Scientist: The target is U6 snRNA-associated Sm-like protein LSm5: MATSTTDTNPSQLLPLELVDKCIGSRIHIVMKSDKEIVGTLLGFDDFVNMVLEDVVEFELTAEGRRVTKLDQILLNGNNITMLIPGSEGPEV

The starting minibinder is: SLKEEILKKREKIFNEQLSSEESTEEFLKELEKEIEELLKLVKEYKGWSDEEFERIKKNILRVVRRVYKKEPNPIIIIFLNLLNQ

Here is the predicted structure of the unmutated complex.
């Protein structure tokens, strides 16, 4: 499960090595639902459960995109589809 | 195994983004094709209905294209946790 398989070739970064380098930086997370989350990554575990702060949550509804701001959240890795370092998410 | 095939494809998609120096429409179309192929494997592994597969695929590809049009050199990490806990 964990992506700690070693590869010393500098041109082939493992995906979670890139995520680890994002600790302290903004990350864009896309959920299985129609929800997208942007926040500062505080950390994650081997199951990619993630803690974020200064969070902006974007939810697509029938009436348009809803924006919610949260101080800190914990995300379950089972609900994550994509991680995009440095992206700011959709425009409202 | 199917799980191993999914993990290999996921990593291939990641590495292709790292090695690309330009985000051409041709690259984006090929990337979207490879993502769809990955999602078909995940559909089989997780037992998604056709309706669920199409919904998730549509959402993922919509975000991928938006990001590639908006960001100069994005890296998209396709995750989709394969553990059933």
């Amino acid at each position: 499960m964990a992506t700690s398989t070693t590869d010393t070739n500098p041109s082939q970064l493992l995906p979670l090595e890139l995520v680890d380098k994002c600790i302290g930086s903004r990350i864009h997370i896309v959920m299985k639902s129609d929800k997208e989350i942007v926040g500062t990554l505080l950390g994650f575990d081997d199951f990619v459960n993630m803690v974020l702060e200064d969070v902006v949550e974007f939810e697509l509804t029938a009436e348009g995109r809803r924006v919610t701001k949260l101080d800190q959240i914990l995300l379950n890795g089972n609900n994550i589809t994509m991680l995009i370092p440095g992206s700011e998410g959709p425009e409202v | 195994s199917l799980k191993e095939e999914i993990l290999k494809k996921r990593e291939k998609i990641f590495n292709e983004q790292l090695s690309s120096e330009e985000s051409t429409e041709e690259f984006l179309k090929e990337l979207e094709k490879e993502i769809e192929e990955l999602l078909k494997l995940v559909k089989e592994y997780k037992g998604w209905s056709d309706e669920e597969f199409e919904r998730i695929k549509k959402n993922i590809l919509r975000v991928v294209r938006r990001v590639y049009k908006k960001e100069p050199n994005p890296i998209i990490i396709i995750f989709l946790n394969l553990l059933n806990q």

Colleague: All the structures and binding outcomes here are predicted, not measured.

Scientist: The first mutant is I60W+I78Q. Binder Ile60 rests against target Thr81 and Met82, and binder Ile78 against that same methionine. What happens?

Colleague: The pair is computed to be unfavorable. The tryptophan keeps both partners, but the glutamine only grazes them. Lost nonpolar cover over target Met82 may matter, though neither substitution is tested alone.

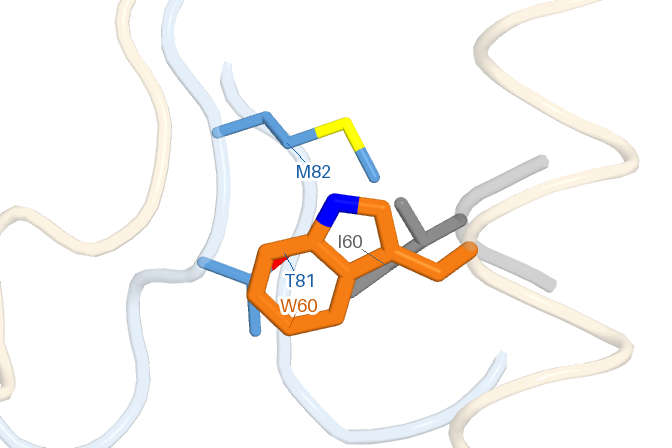
I60W beside target Thr81 and Met82, with the old side chain gray, the new one orange and target residues blue. Only one of the repeated predictions is pictured each time, with dashes for its possible hydrogen bonds; the text follows the consensus of the predictions, so the two can differ.

Scientist: What about E11F+I76N? Binder Glu11 just brushes target Leu14, while binder Ile76 lies on target Met82 and Ile84.

Colleague: That is computed to be unfavorable too. The phenylalanine reaches target Gln12 and Leu13, but the asparagine makes only faint contact. A polar amide probably suits that hydrophobic patch poorly.

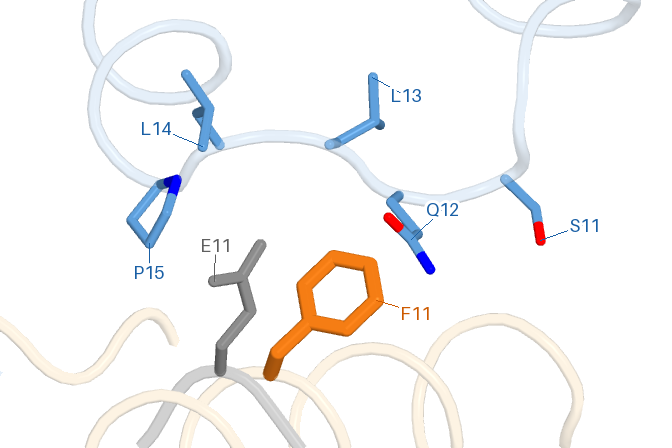
E11F with target residues Ser11 through Pro15.

Scientist: And V63S+V67T, in the third helix? Binder Val63 touches target Val30 and Met82, and binder Val67 touches target Ile84.

Colleague: Compared with the start, it is computed to be unfavorable. The serine keeps its neighbors and hydrogen-bonds to target Glu36, while the threonine hardly reaches the target. The new bond may not repay the loss of nonpolar bulk.

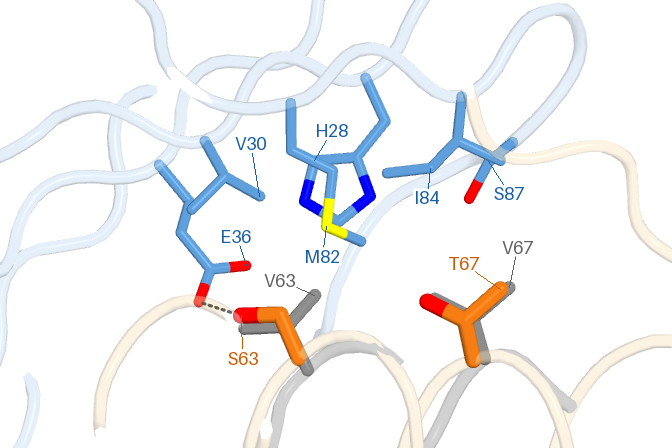
V63S+V67T near target Val30, Glu36, Met82 and Ile84.

Scientist: Next is E71H+L83Y. Binder Glu71 skims target Ser87 and Glu88, and binder Leu83 leans on target Phe47.

Colleague: This mutant is computed to be favorable and becomes the current lead. The histidine stays peripheral, and the tyrosine still meets target Phe47. Aromatic pairing could help, as could removing a negative charge near target Glu88.

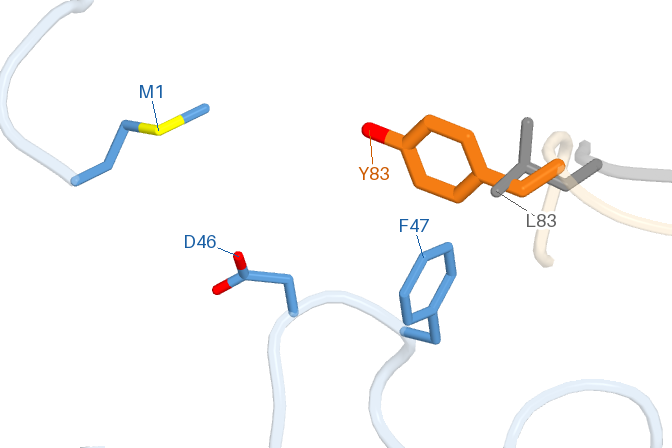
L83Y with target Met1, Asp46 and Phe47.

Scientist: How does E11I+I75V fare? Binder Glu11 grazes target Leu14, and binder Ile75 sits on target Leu18.

Colleague: It is computed to be strongly unfavorable. The new isoleucine finds no lasting partner, and the valine moves to target Pro85. Binder Phe14 also loses target Leu14, Pro15 and Leu18, suggesting that the first helix is seated less well.

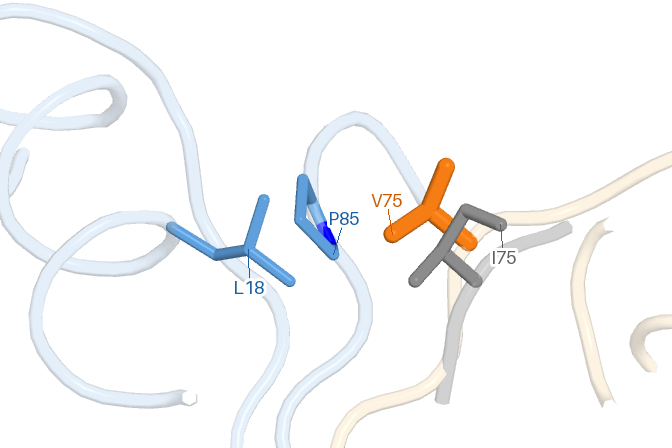
I75V with target Leu18 and Pro85.

Scientist: Suppose the pairing is I75V+I78L, whose isoleucines contact target Leu18 and Met82, respectively.

Colleague: That combination is computed to be favorable, so both join the current lead. Each keeps its partner, and binder Leu80 gains target Leu16 and Val48. These conservative changes may let the binder's tail settle better. Evidently I75V is not harmful in every setting.

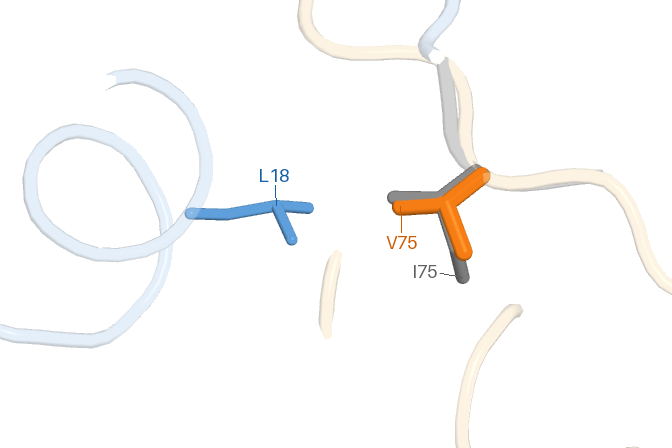
I75V beside target Leu18.

Scientist: In K46Q+L80F, binder Lys46 has no regular partner, while binder Leu80 nestles against target Leu16, Val48 and Leu83. What follows?

Colleague: The change is computed to be unfavorable. The glutamine hydrogen-bonds to target Lys32, but the phenylalanine trades the hydrophobic cluster for target Thr81. The ring may not fit where leucine does.

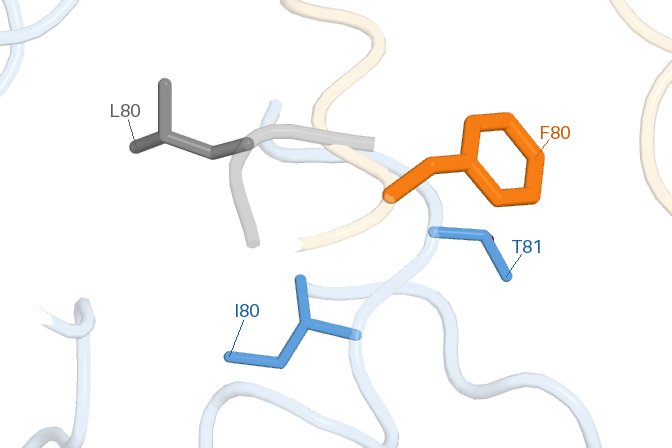
L80F near target Ile80 and Thr81, with the old binder overlaid on the new pose.

Scientist: What of V63F+V67L? Binder Val63 covers target Val30 and Met82, and binder Val67 now only skims target His28, Ile84 and Ser87.

Colleague: Together they are computed to be markedly unfavorable. Both reach target Ile84, and the ring adds target His28 and Glu36. Yet binder Arg55 and Lys70 lose their hydrogen bonds to the target backbone, so the extra bulk may displace the helix.

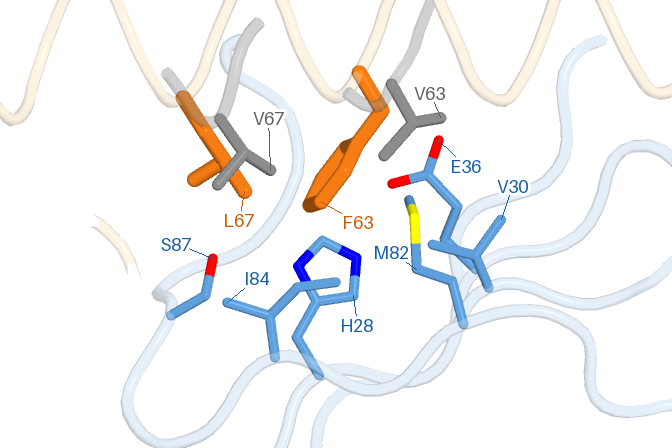
V63F+V67L among target His28, Val30, Glu36, Met82 and Ile84.

Scientist: Then I60R+V75S? Binder Ile60 lies on target Thr81 and Met82, and binder Val75 on target Leu18.

Colleague: This is computed to be very unfavorable. The arginine adds a salt bridge to target Asp34, but the serine leaves target Leu18, the pose shifts, and binder Ile76 loses target Met82 and Ile84. The charge pair apparently cannot offset that lost packing.

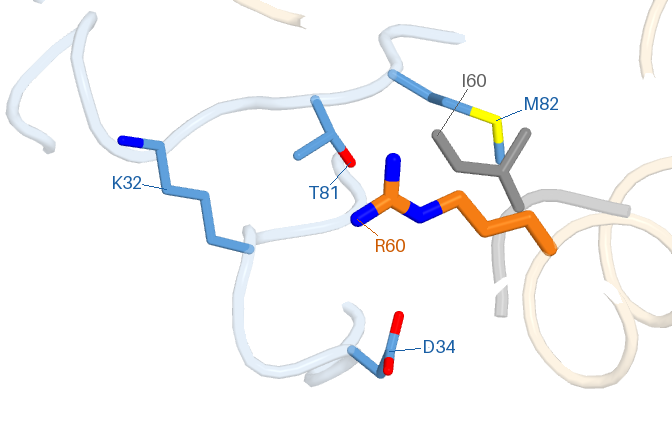
I60R with target Lys32, Asp34, Thr81 and Met82.

Scientist: Consider N59H+F79S. Binder Asn59 brushes target Val30, Met31 and Asp34, while binder Phe79 both rests on target Thr81 and pairs with its backbone.

Colleague: The result is computed to be roughly neutral, and the current lead stays. The histidine hydrogen-bonds to the backbone of target Met31 and Ser33, and the serine preserves the backbone pairing. Binder Leu80 loses its hydrophobic cluster, so gains and losses may cancel.

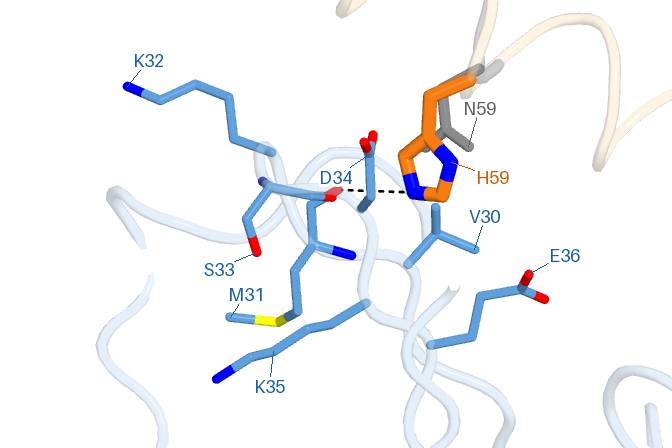
N59H alongside target residues Val30 through Glu36.

Scientist: What about I60T+V63A? Binder Ile60 and Val63 share target Met82, and also touch target Thr81 and Val30, respectively.

Colleague: Shrinking both is computed to be strongly unfavorable. The threonine scarcely reaches its partners, and the alanine keeps only target Val30. Uncovering target Met82 is a likely cost.

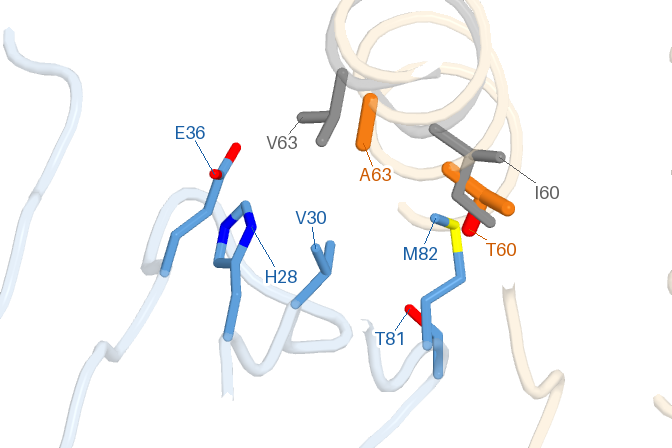
I60T+V63A near target Val30, Thr81 and Met82.

Scientist: And I77T+F79Q? Binder Ile77 contacts target Leu18 and pairs with the backbone of target Leu83, as binder Phe79 does with target Thr81.

Colleague: By a wide margin, it is computed to be unfavorable. The backbone pairing survives and both new side chains touch target Leu83. I suspect that placing polar groups against this greasy surface sheds water without compensation.

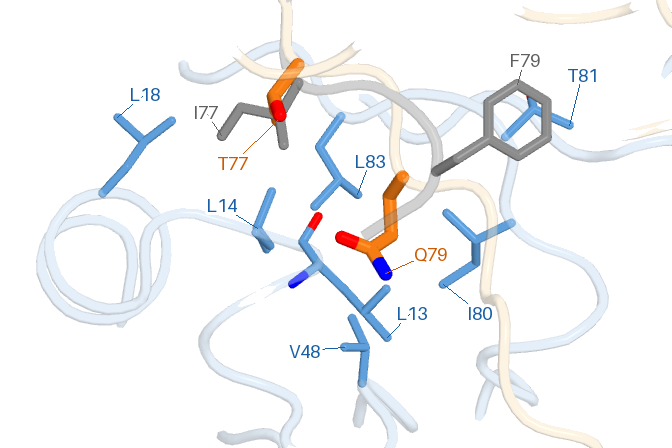
I77T+F79Q with target Leu18, Val48, Thr81 and Leu83.

Scientist: How about V67S+N81I? Binder Val67 makes only glancing contacts. Binder Asn81 touches target Val48 and Gly77, and hydrogen-bonds to target Asn78 and the backbone of target Phe47.

Colleague: That mutant is computed to be highly unfavorable. The serine remains marginal, and the isoleucine holds no stable contact. Its side chain cannot replace the amide's hydrogen bonds, which may be why neighboring Leu80 also loses its packing.

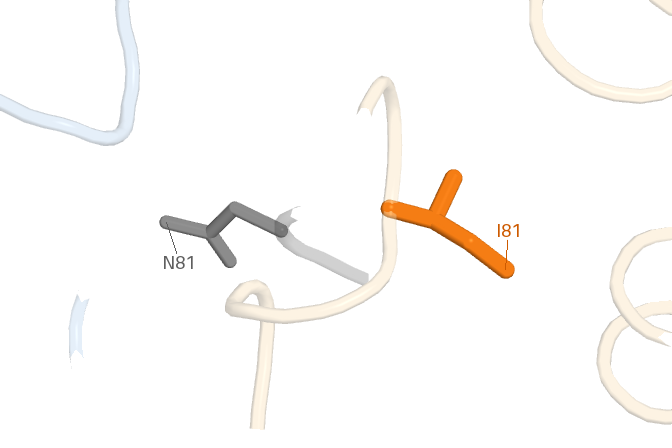
N81I, with the old binder overlaid on the new pose and no target residue near enough to draw.

Scientist: Take F14L+V75P. Binder Phe14 spans target Leu14, Pro15 and Leu18, and binder Val75 shares the last of these.

Colleague: It is computed to be unfavorable. The leucine retains only target Leu18, and the proline moves to target Ile84. Binder Ile76 loses target Met82 and Ile84, perhaps because proline constrains the loop.

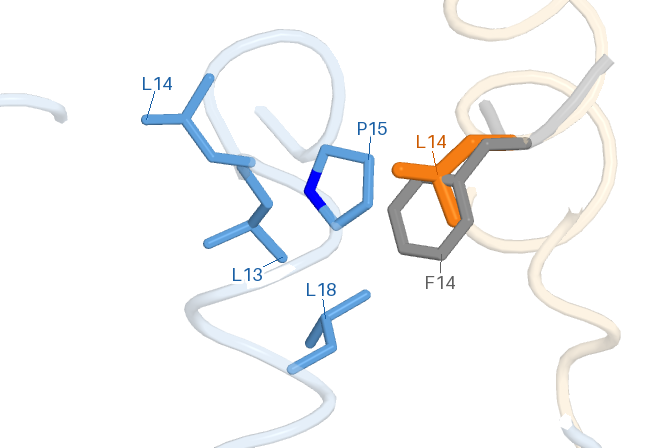
F14L with target Leu13, Leu14, Pro15 and Leu18.

Scientist: What does R10Q+F14L+V67T+F79L do? Binder Arg10 lacks a steady partner, and binder Val67 is marginal. Binder Phe14 covers target Leu14, Pro15 and Leu18, and binder Phe79 lies along target Thr81.

Colleague: The set is computed to be favorable and becomes the current lead. The glutamine meets target Pro15, binder Leu14 holds target Pro15 and Leu18, and the threonine meets target Ile84. Binder Leu79 reaches target Ile80 with its backbone pairing intact, while binder Asn15 gains target Gln12 and Leu13. The first helix may sit more snugly, but no single substitution can take the credit.

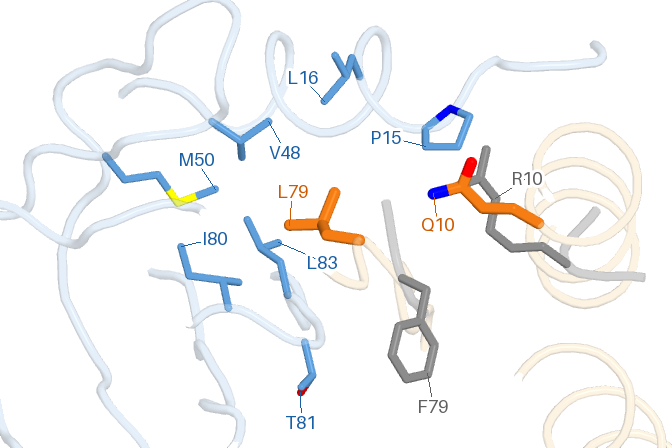
R10Q+F79L with target Pro15, Val48, Ile80 and Thr81.

Scientist: Now L14F+H71S+L79F+Y83L. Binder Leu14 touches target Pro15 and Leu18, and binder His71 grazes target Ser87. Binder Leu79 meets target Ile80, and binder Tyr83 covers target Leu16 and Val48.

Colleague: These are computed to be sharply unfavorable. Binder Phe14 keeps only target Leu18, the serine has no steady contact, binder Phe79 turns to target Val48 and Leu83, and the new leucine merely brushes target Phe47. Binder Gln10 and Asn15 lose contacts too, suggesting looser packing at both ends of the chain.

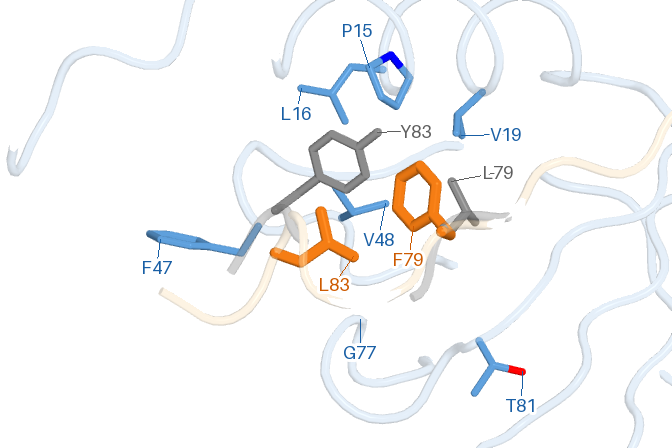
L79F+Y83L near target Leu16, Phe47, Val48 and Thr81, with the old binder overlaid on the new pose.

Scientist: And Q10R+L79Y, where the glutamine touches target Pro15 and the leucine touches target Ile80?

Colleague: This pair is computed to be strongly unfavorable. The arginine loses contact, the tyrosine swaps target Ile80 for Val48, and binder Asn15 releases target Gln12 and Leu13. Either substitution could be disturbing the fit.

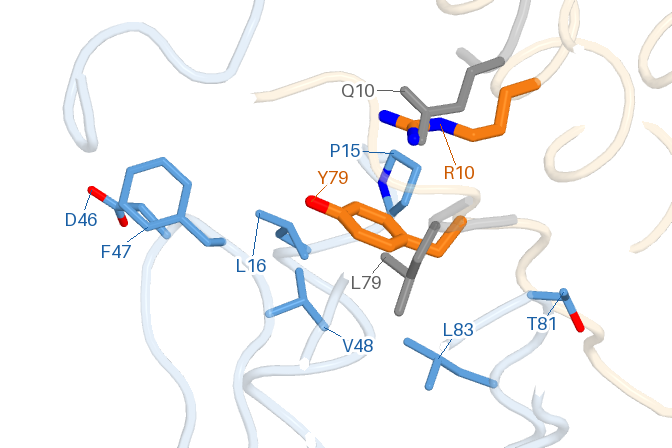
Q10R+L79Y with target Pro15, Phe47, Val48 and Thr81.

Scientist: Which design comes out best overall?

Colleague: The current lead, which carries R10Q+F14L+V67T+E71H+I75V+I78L+F79L+L83Y and is computed to be far more favorable than the start: SLKEEILKKQEKILNEQLSSEESTEEFLKELEKEIEELLKLVKEYKGWSDEEFERIKKNILRVVRRTYKKHPNPVIILLLNLYNQ

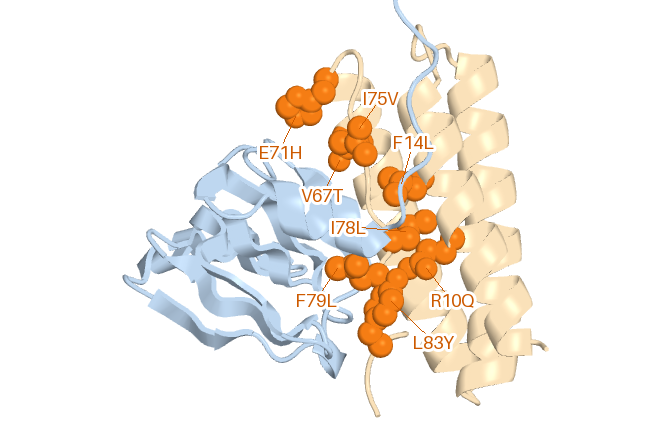
The final complex, with the target pale blue, the binder pale orange and side chains that differ from the start as orange spheres.

Scientist: So what does this target want from a binder?

Colleague: The predictions favor an extended segment whose backbone pairs with target Thr81 and Leu83, with aliphatic side chains at binder positions 76 through 80. They also favor medium-sized hydrophobic residues, binder Ile60 and Val63, over target Met82. Binder Gln10, Leu14 and Asn15 suit the target stretch from Gln12 to Leu18. In the tail, the preference is for an amide at binder position 81, near target Asn78, and tyrosine at binder position 83, over target Leu16 and Val48.

The predictions argue against markedly resizing binder positions 60 and 63, polar residues at 76 through 78, and aromatic rings at 79 or 80. A new hydrogen bond or salt bridge seldom appears to repay lost hydrophobic packing. Because the substitutions all come in groups, each single-position preference remains an inference.